The target is an RNA polymerase sigma-70 region 2 domain-containing protein from unclassified Actinomycetota, possibly just one domain of it: MTPTAPRPTLATRPQVGDGSPEAFDEAFKTLLRTWHHYEVLRALGAPQDTVSAAQGALERARGEVIRHRLMPMS

The starting binder is an antibody Fv: VH: EVQLVESGPSLVKPSQTLSLTCSVTGDSITNNAWNWIRKFPGNKLEFMGYILYDGLALYKPSLKSRISITRDTSKNQYFLQLNSVTAEDTATYYCARTKVSLFYGSPYPQYWGQGTSVTVSS VL: DIQMTQTTSSLSASLGDGITISCRASQDISRNLNWYQQKPDGTVKLLIYYANKLQSGVPSRFSGSGSGTDYSLTISNLEQEDIATYFCQQTFNFPHTFGGGTKLEIK

A model of the two together, with the target as the first chain:
């Protein structure tokens, strides 16, 4: 099985932002968990509504990582 | 070493609820996916459902109305309940672990318990 | 649901022989196909995953092949311990379904 969503990577840690480095790290850990959860549900053949809910959580987690960064996206 | 052991009654009367326990050692049930699979007389295997590392349970649609898979993380156990059983539910019941990881791969039940025989009869 | 068919329900072979067990899916499953061995005592072991990948600890005399809808398990140089029932399983679509099994006897 091949993932359909890009694997999150940590290109640059935030150096300045509205939150602490701890807040960015927490947001990134959540992103990894939601990405993994989405891909596992797909691989295990979960019902479409379950997969769609996980996809929504993944997109929200991506937004949170972006909110905690000041540098351009990698 | 990962081990899974099924336990529960060997005889259940029709219309009652079948309740089984899978006790897991060598891995935490907060990792991976944890299956219930049964083998009918005549050697037919049926995947029944699983409980995932975060507690989400997913069920074969034909069983959805009468199946429940739950867990107790403090005891490292997960459970099967099958309501309103009939003689057609007579089978050997297996618990099994499907490894899921951050790396890509096909999910498959990797480690199986020895199975427990359940007869549904008056 | 995807139907998995093993048309041969039992086989008899001699020690040292090779055999091939077939499994057919009702639609293309893109090699999402596993093989399991169930010993007479009821214990179950994964042999092959993703059609042709050998599970760790499984002897190399077991091999898998196939694509699309048609898959095979080959056991070469049969040994007494190979007395078992062999099942295929698809994991392409939920619910994951099994073939009907092929019982191997050594004469």
């Amino acid at each position: 099985m091949t993932p359909t969503a890009p694997r999150p990577t940590l290109a640059t840690r935030p150096q300045v932002g509205d939150g602490s480095p701890e807040a960015f790290d927490e947001a990134f850990k959540t992103l990894l968990r939601t990405w993994h959860h989405y891909e596992v549900l797909r691989a295990l053949g979960a019902p479409q509504d379950t997969v769609s809910a996980a996809q929504g959580a993944l997109e929200r987690a991506r937004g949170e990582v972006i909110r905690h960064r000041l540098m351009p996206m990698s | 070493e990962v081990q899974l052991v099924e336990s529960g009654p060997s005889l259940v009367k029709p219309s009652q609820t079948l309740s089984l326990t899978c006790s897991v050692t060598g891995d935490s049930i907060t990792n991976n996916a944890w299956n219930w699979i049964r083998k009918f007389p005549g050697n037919k295997l049926e995947f029944m459902g699983y409980i995932l590392y975060d507690g989400l349970a997913l069920y074969k649609p034909s069983l959805k109305s009468r199946i429940s898979i739950t867990r107790d993380t403090s005891k490292n156990q997960y459970f099967l309940q099958l309501n309103s059983v009939t003689a057609e539910d007579t089978a050997t019941y297996y618990c099994a672990r499907t490894k899921v990881s951050l790396f890509y791969g096909s999910p498959y039940p990797q480690y199986w318990g020895q199975g427990t025989s359940v007869t549904v009869s008056s | 649901d995807i139907q998995m068919t093993q048309t041969t329900s039992s086989l008899s072979a001699s020690l040292g022989d090779g055999i091939t067990i077939s499994c057919r899916a009702s639609q293309d499953i893109s090699r999402n196909l596993n093989w399991y061995q169930q010993k007479p005592d009821g214990t179950v072991k994964l042999l092959i995953y993703y059609a042709n990948k050998l599970q760790s600890g499984v002897p190399s005399r077991f091999s898998g092949s196939g694509s699309g809808t048609d898959y095979s398990l080959t056991i070469s140089n049969l040994e007494q311990e190979d007395i078992a029932t062999y099942f295929c399983q698809q994991t392409f679509n939920f619910p994951h379904t099994f073939g009907g099994g092929t019982k191997l006897e050594i004469k």

The site is a target helix carrying H36, H37, V40, A43 and L44, plus the following loop, G45 to P47. The heavy chain's CDR-H2 and CDR-H3 cover the helix, with heavy L58 reaching the loop, while the light chain's CDR-L3 meets L44 and G45. Numbering is sequential along each chain. All structures and rankings here come from computer predictions of the interface, and none is measured.

Heavy Y53R with heavy P107D ranks lower than the start. The tyrosine lies against target H36, H37 and V40, hydrogen bonding to H37, and the proline covers A43 and L44. The mutant has no reliable pose, so its contacts are unknown, but charge beside those nonpolar residues may be costly.

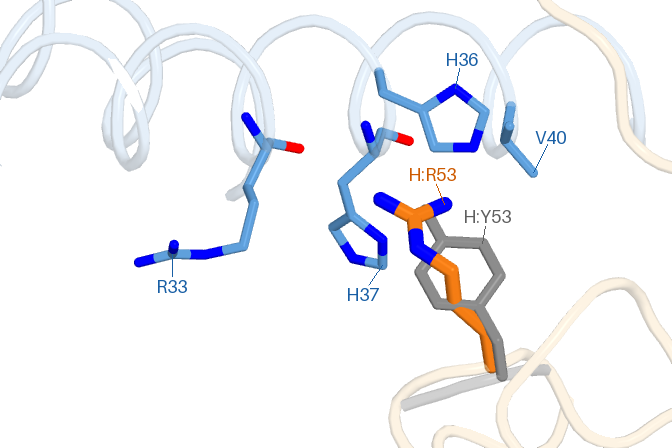
Heavy Y53R laid onto the earlier pose near target H36, H37 and V40, with the old side chain gray, the new one orange and the target blue. The close-ups each come from a single predicted structure, whose polar contacts are dashed; the text follows the consensus of the predictions, so the two can differ.

Pairing heavy Y50H with heavy S101G also ranks lower, without a dependable pose. Y50 rests on target L44, while S101 has no steady partner. Histidine offers the leucine less greasy surface, and glycine may loosen CDR-H3.

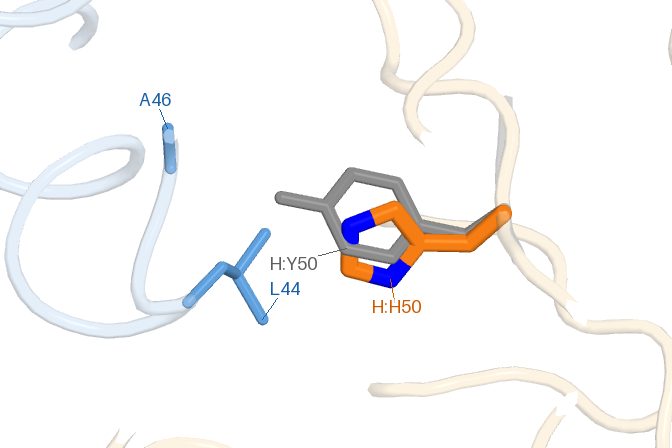
Heavy Y50H laid onto the earlier pose, beside target L44 and A46.

Heavy L52Y, G105R and S106R together rank lower. L52 sits against target V40, and the other two only graze target M1. The mutant's placement is uncertain, and either crowding at V40 or the added charge could be responsible.

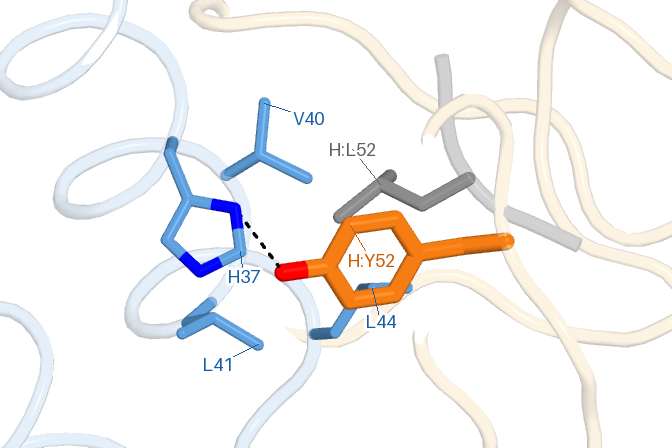
Heavy L52Y with target H37, V40, L41 and L44.

A mutant with heavy L58K, heavy Y104Q and light F94W ranks lower. Heavy L58 covers target A46 and P47, light F94 leans on G45, and heavy Y104 brushes M1. No convincing pose emerges, perhaps because charge and extra bulk suit that small, nonpolar loop poorly.

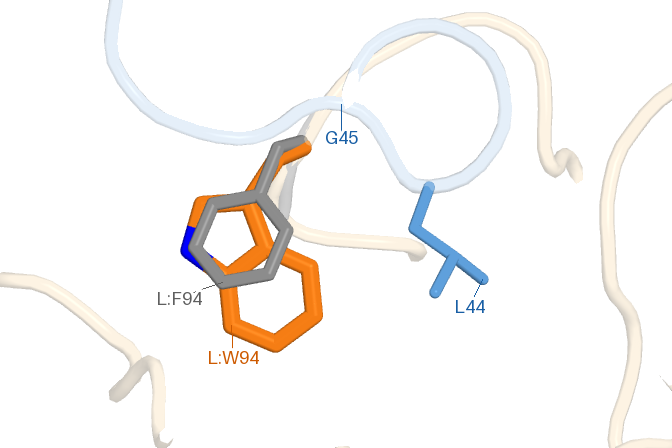
Light F94W laid onto the earlier pose, by target L44 and G45.

Combining heavy L58F, heavy G105E and light H96F gives a lower rank and an unresolved pose. Light H96 touches target L44 and hydrogen bonds to its backbone. A phenylalanine side chain cannot make that bond, a plausible cost, though the heavy swaps may also matter.

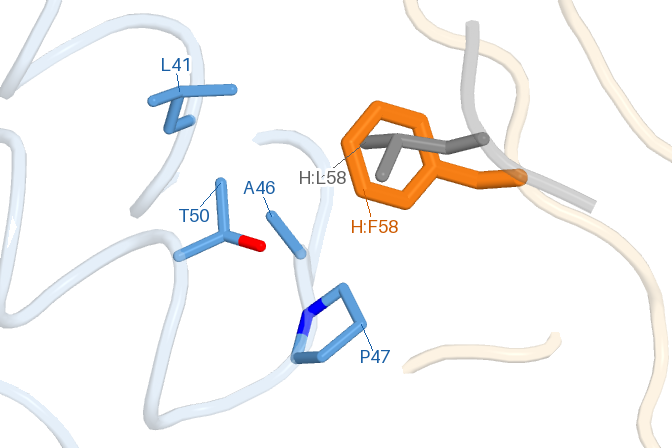
Heavy L58F near target L41, A46, P47 and T50.

With heavy Y50A and L58V, the design ranks lower. Both swaps shrink side chains, the first over target L44 and the second over A46 and P47. Lost nonpolar coverage may explain why the complex cannot be placed reliably.

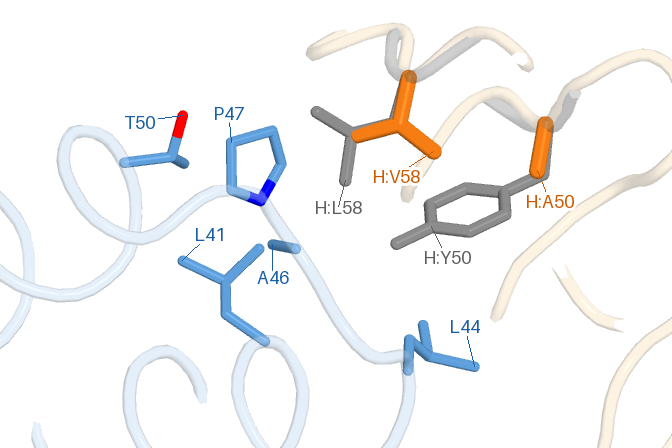
Heavy Y50A and L58V laid onto the earlier pose, with target L41, L44, A46, P47 and T50.

Heavy Y53A, S101P and Y104F rank level with the start. Alanine gives up the tyrosine's contacts, P101 grazes target A43, and F104 has no steady partner. Meanwhile heavy L56 picks up target H37, heavy V100 reaches L44, and heavy L58 trades A46 for L41. Neighbors seem able to compensate for the missing ring.

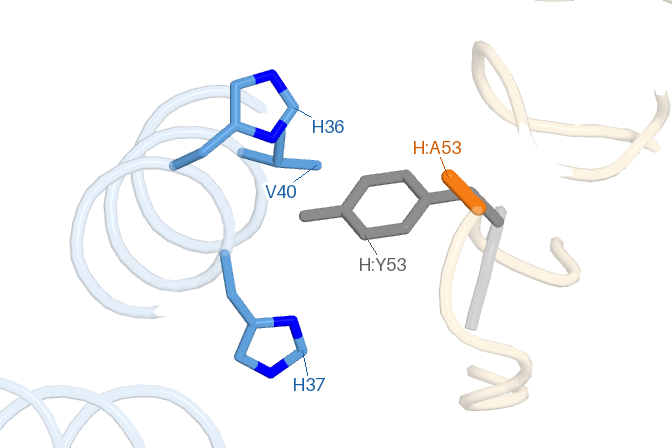
Heavy Y53A with target H36, H37 and V40.

The rank is also about unchanged with heavy Y50M, Y53I and L102T. Methionine keeps the contact with target L44, suggesting that an aromatic ring is optional there. I53 makes no steady contact, and position 102 shifts from target H36 to E39 and V40. Heavy L52 gains L44 as heavy L58 loses A46.

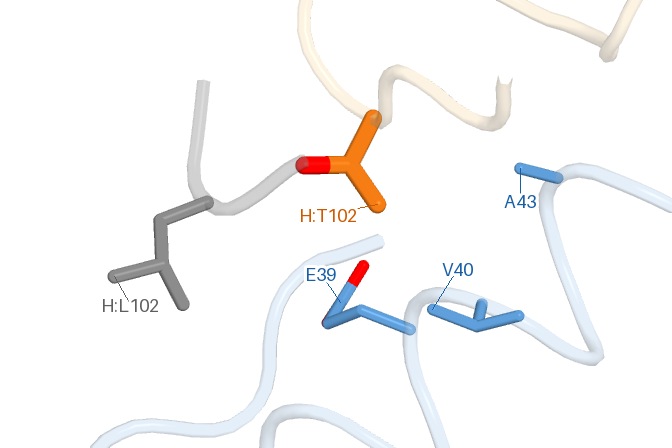
Heavy L102T by target E39, V40 and A43, with the old binder laid onto the new pose.

Heavy Y53F plus F103Y ranks lower, with no trustworthy pose. Position 53 loses its hydroxyl, and position 103, which only skims target R7, gains one. Since the alanine and isoleucine mutants hold level without the H37 hydrogen bond, the old contacts do not explain this drop.

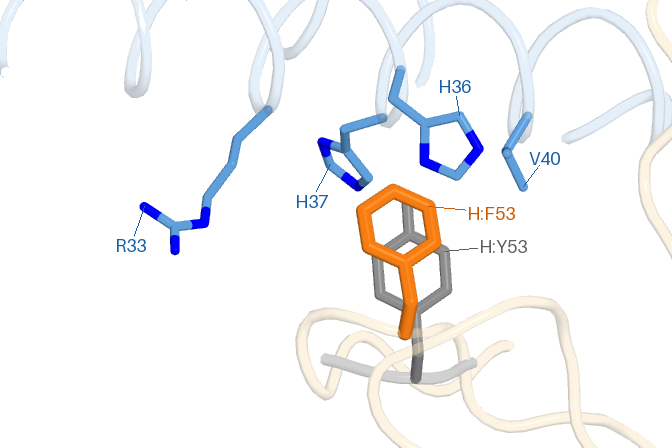
Heavy Y53F with target R33, H36, H37 and V40.

Swapping in heavy D54Q and Y104F lowers the rank and leaves the pose in doubt. D54 hydrogen bonds to target H37, and glutamine is longer and uncharged. Y104F has already appeared in a level mutant, making D54Q the likelier cause, though it is not isolated.

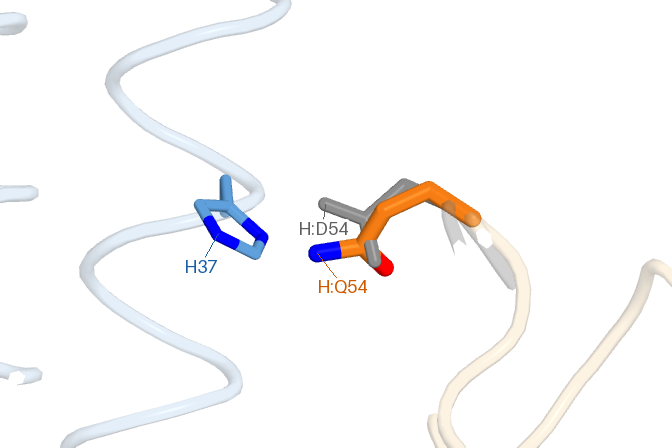
Heavy D54Q beside target H37.

Heavy N32A, L58F and Y108Q rank lower as a set, again without a settled pose. Of the original residues, only L58 steadily touches the target. L58F recurs in a lower-ranked mutant, hinting that a ring fits badly by A46 and P47, but the other swaps could disturb the binder's loops.

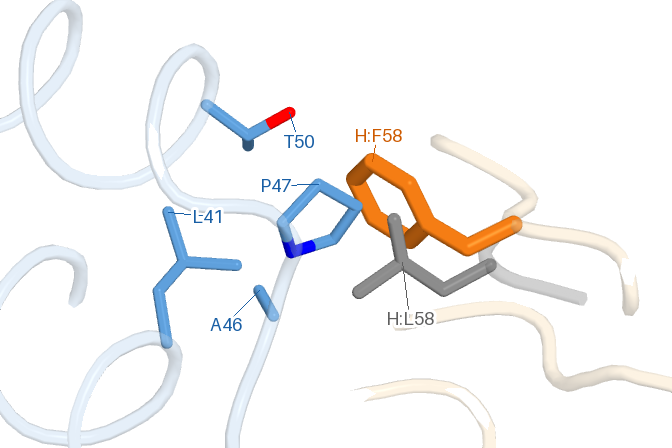
Heavy L58F with target L41, A46, P47 and T50.

Heavy Y53E with Y104F ranks about the same as the start. Glutamate replaces the tyrosine's contacts with a hydrogen bond to target H36, and F104 has no steady contact. Heavy L52 gains target L44, heavy L56 gains H37, and heavy L58 loses A46. Position 53 can apparently accommodate a charge.

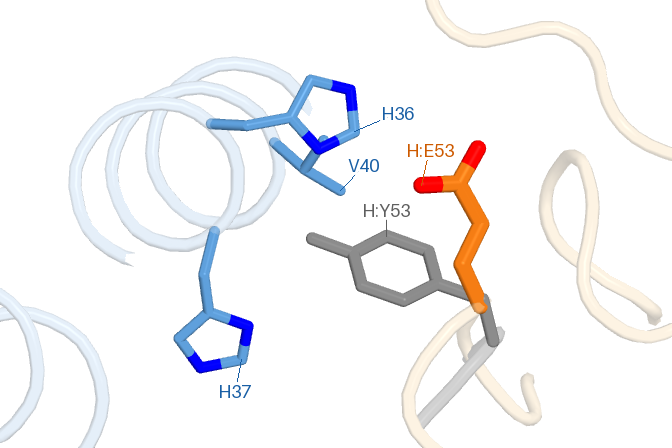
Heavy Y53E with target H36, H37 and V40.

Heavy I29S with light F94H ranks far higher and becomes the best design so far. Where phenylalanine simply leans on target G45, light H94 forms a backbone-to-backbone hydrogen bond with it and lies against P47. Heavy position 29 has no steady contact before or after, yet nearby N31 now hydrogen bonds to target H36. Heavy L52 and V100 both gain L44, while heavy L58 loses A46. The serine may reshape CDR-H1, so the credit cannot go to either swap alone.

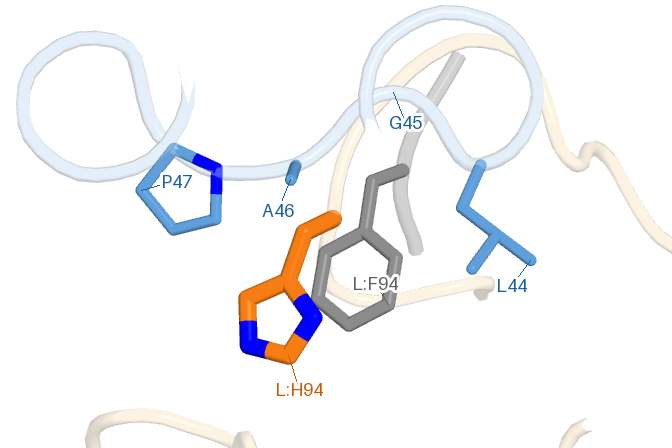
Light F94H with target L44, G45, A46 and P47.

From that design, heavy L102F with light H94F ranks lower. Heavy L102, now nestled against target W35, E39 and V40, gives way to a ring that meets only H36. Light F94 keeps the G45 backbone bond and covers A46 and P47, although heavy L58 loses P47. That bond therefore does not require histidine, and poorer fit at heavy 102 is a plausible cause of the drop.

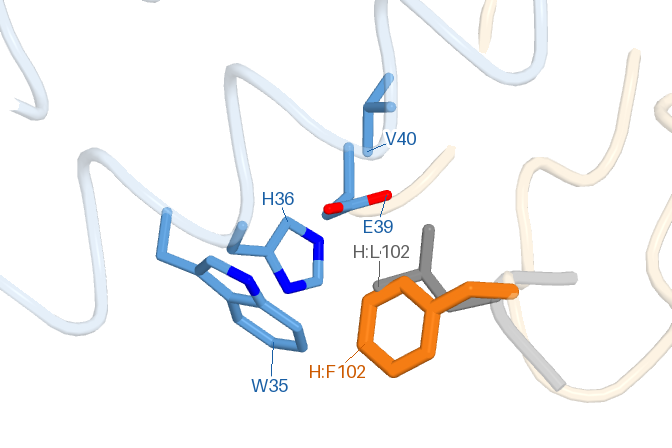
Heavy L102F with target W35, H36, E39 and V40.

Heavy Y53K with P107S ranks higher, and both carry into the new best design so far. Serine keeps the proline's contact with target L44 and adds hydrogen bonds to the backbone of A43, through its own backbone and its side chain. Proline has neither an amide hydrogen nor a hydroxyl to offer this end of the helix. Light H94 also gains target A46. These gains seem to outweigh the losses: K53 has no steady contact, heavy D54 loses its H37 bond, and light H96 no longer nestles against L44.

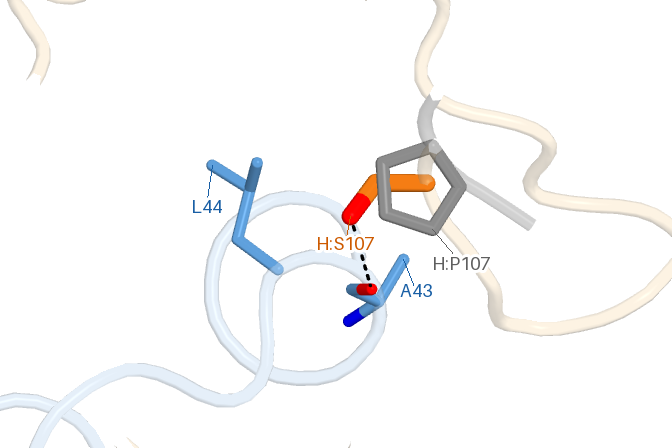
Heavy P107S with target A43 and L44.

Adding heavy Y50F and L102M ranks lower than the best design so far. F50 still covers target L44, but M102 touches H36 and E39 in place of W35, E39 and V40, and heavy L58 loses target T50. As with phenylalanine at 102, leaving W35 and V40 accompanies a drop, though the missing Y50 hydroxyl could contribute.

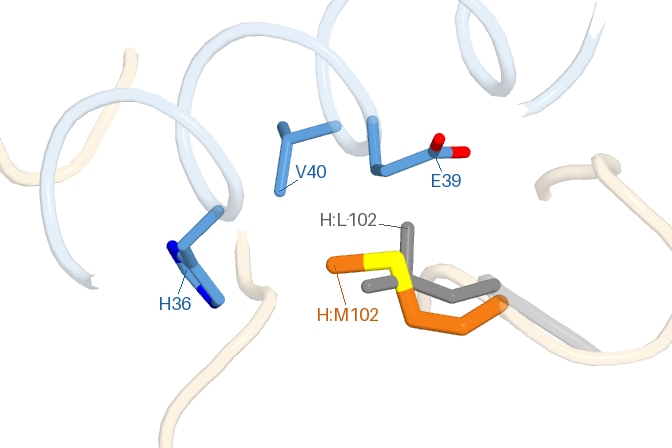
Heavy L102M by target H36, E39 and V40, with the old binder laid onto the new pose.

Heavy K53Y, heavy L58I and light F92K rank higher and are all kept. The restored tyrosine covers target H36 and V40 and hydrogen bonds to H36. Heavy T30 also bonds to H36, heavy D54 regains H37, and heavy L52 reaches L41. Heavy I58 keeps P47 but drops T50, and light H94 loses A46. Light K92 only grazes G45, as the phenylalanine did. The richer network at the target's histidines probably helps, though no swap is isolated.

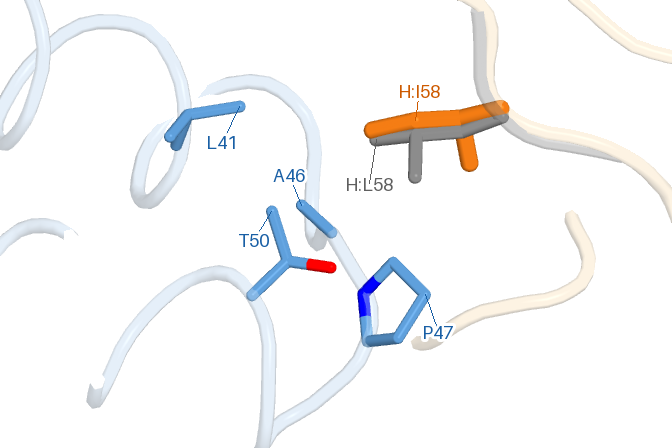
Heavy L58I by target L41, A46, P47 and T50, with the old binder laid onto the new pose.

That mutant is the best overall, ranking far higher than the start with a confidently predicted interface. It carries heavy I29S, L58I and P107S and light F92K and F94H: VH: EVQLVESGPSLVKPSQTLSLTCSVTGDSSTNNAWNWIRKFPGNKLEFMGYILYDGLAIYKPSLKSRISITRDTSKNQYFLQLNSVTAEDTATYYCARTKVSLFYGSSYPQYWGQGTSVTVSS VL: DIQMTQTTSSLSASLGDGITISCRASQDISRNLNWYQQKPDGTVKLLIYYANKLQSGVPSRFSGSGSGTDYSLTISNLEQEDIATYFCQQTKNHPHTFGGGTKLEIK

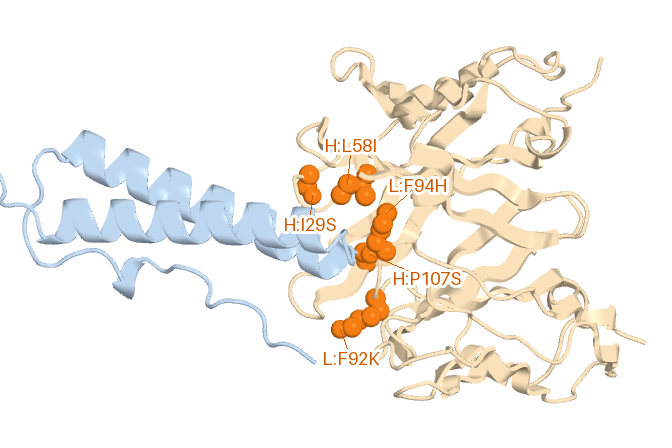
The whole final complex, with the target pale blue, the binder pale orange and side chains that differ from the start as orange spheres.

For this target, the predictions favor a nonpolar center with hydrogen bonds on either side. Heavy Y50, L52 and V100 cover target V40, L41 and L44, leucine at heavy 102 fits against W35, E39 and V40, and a branched aliphatic residue at heavy 58 meets P47. On one side, target H36 and H37 take polar partners from heavy T30, N31, Y53 and D54, with position 53 fairly tolerant. On the other, the backbone of target A43, L44 and G45 is met by a small donor at heavy 107 (serine) and by light H96 and H94.

The predictions disfavor mutants with phenylalanine or methionine at heavy 102, phenylalanine, lysine or valine at heavy 58, alanine or histidine at heavy 50, glutamine at heavy 54, phenylalanine at light 96, or new charges at heavy 105 to 107. Each of those comes with other swaps, so treat them as cautions about combinations.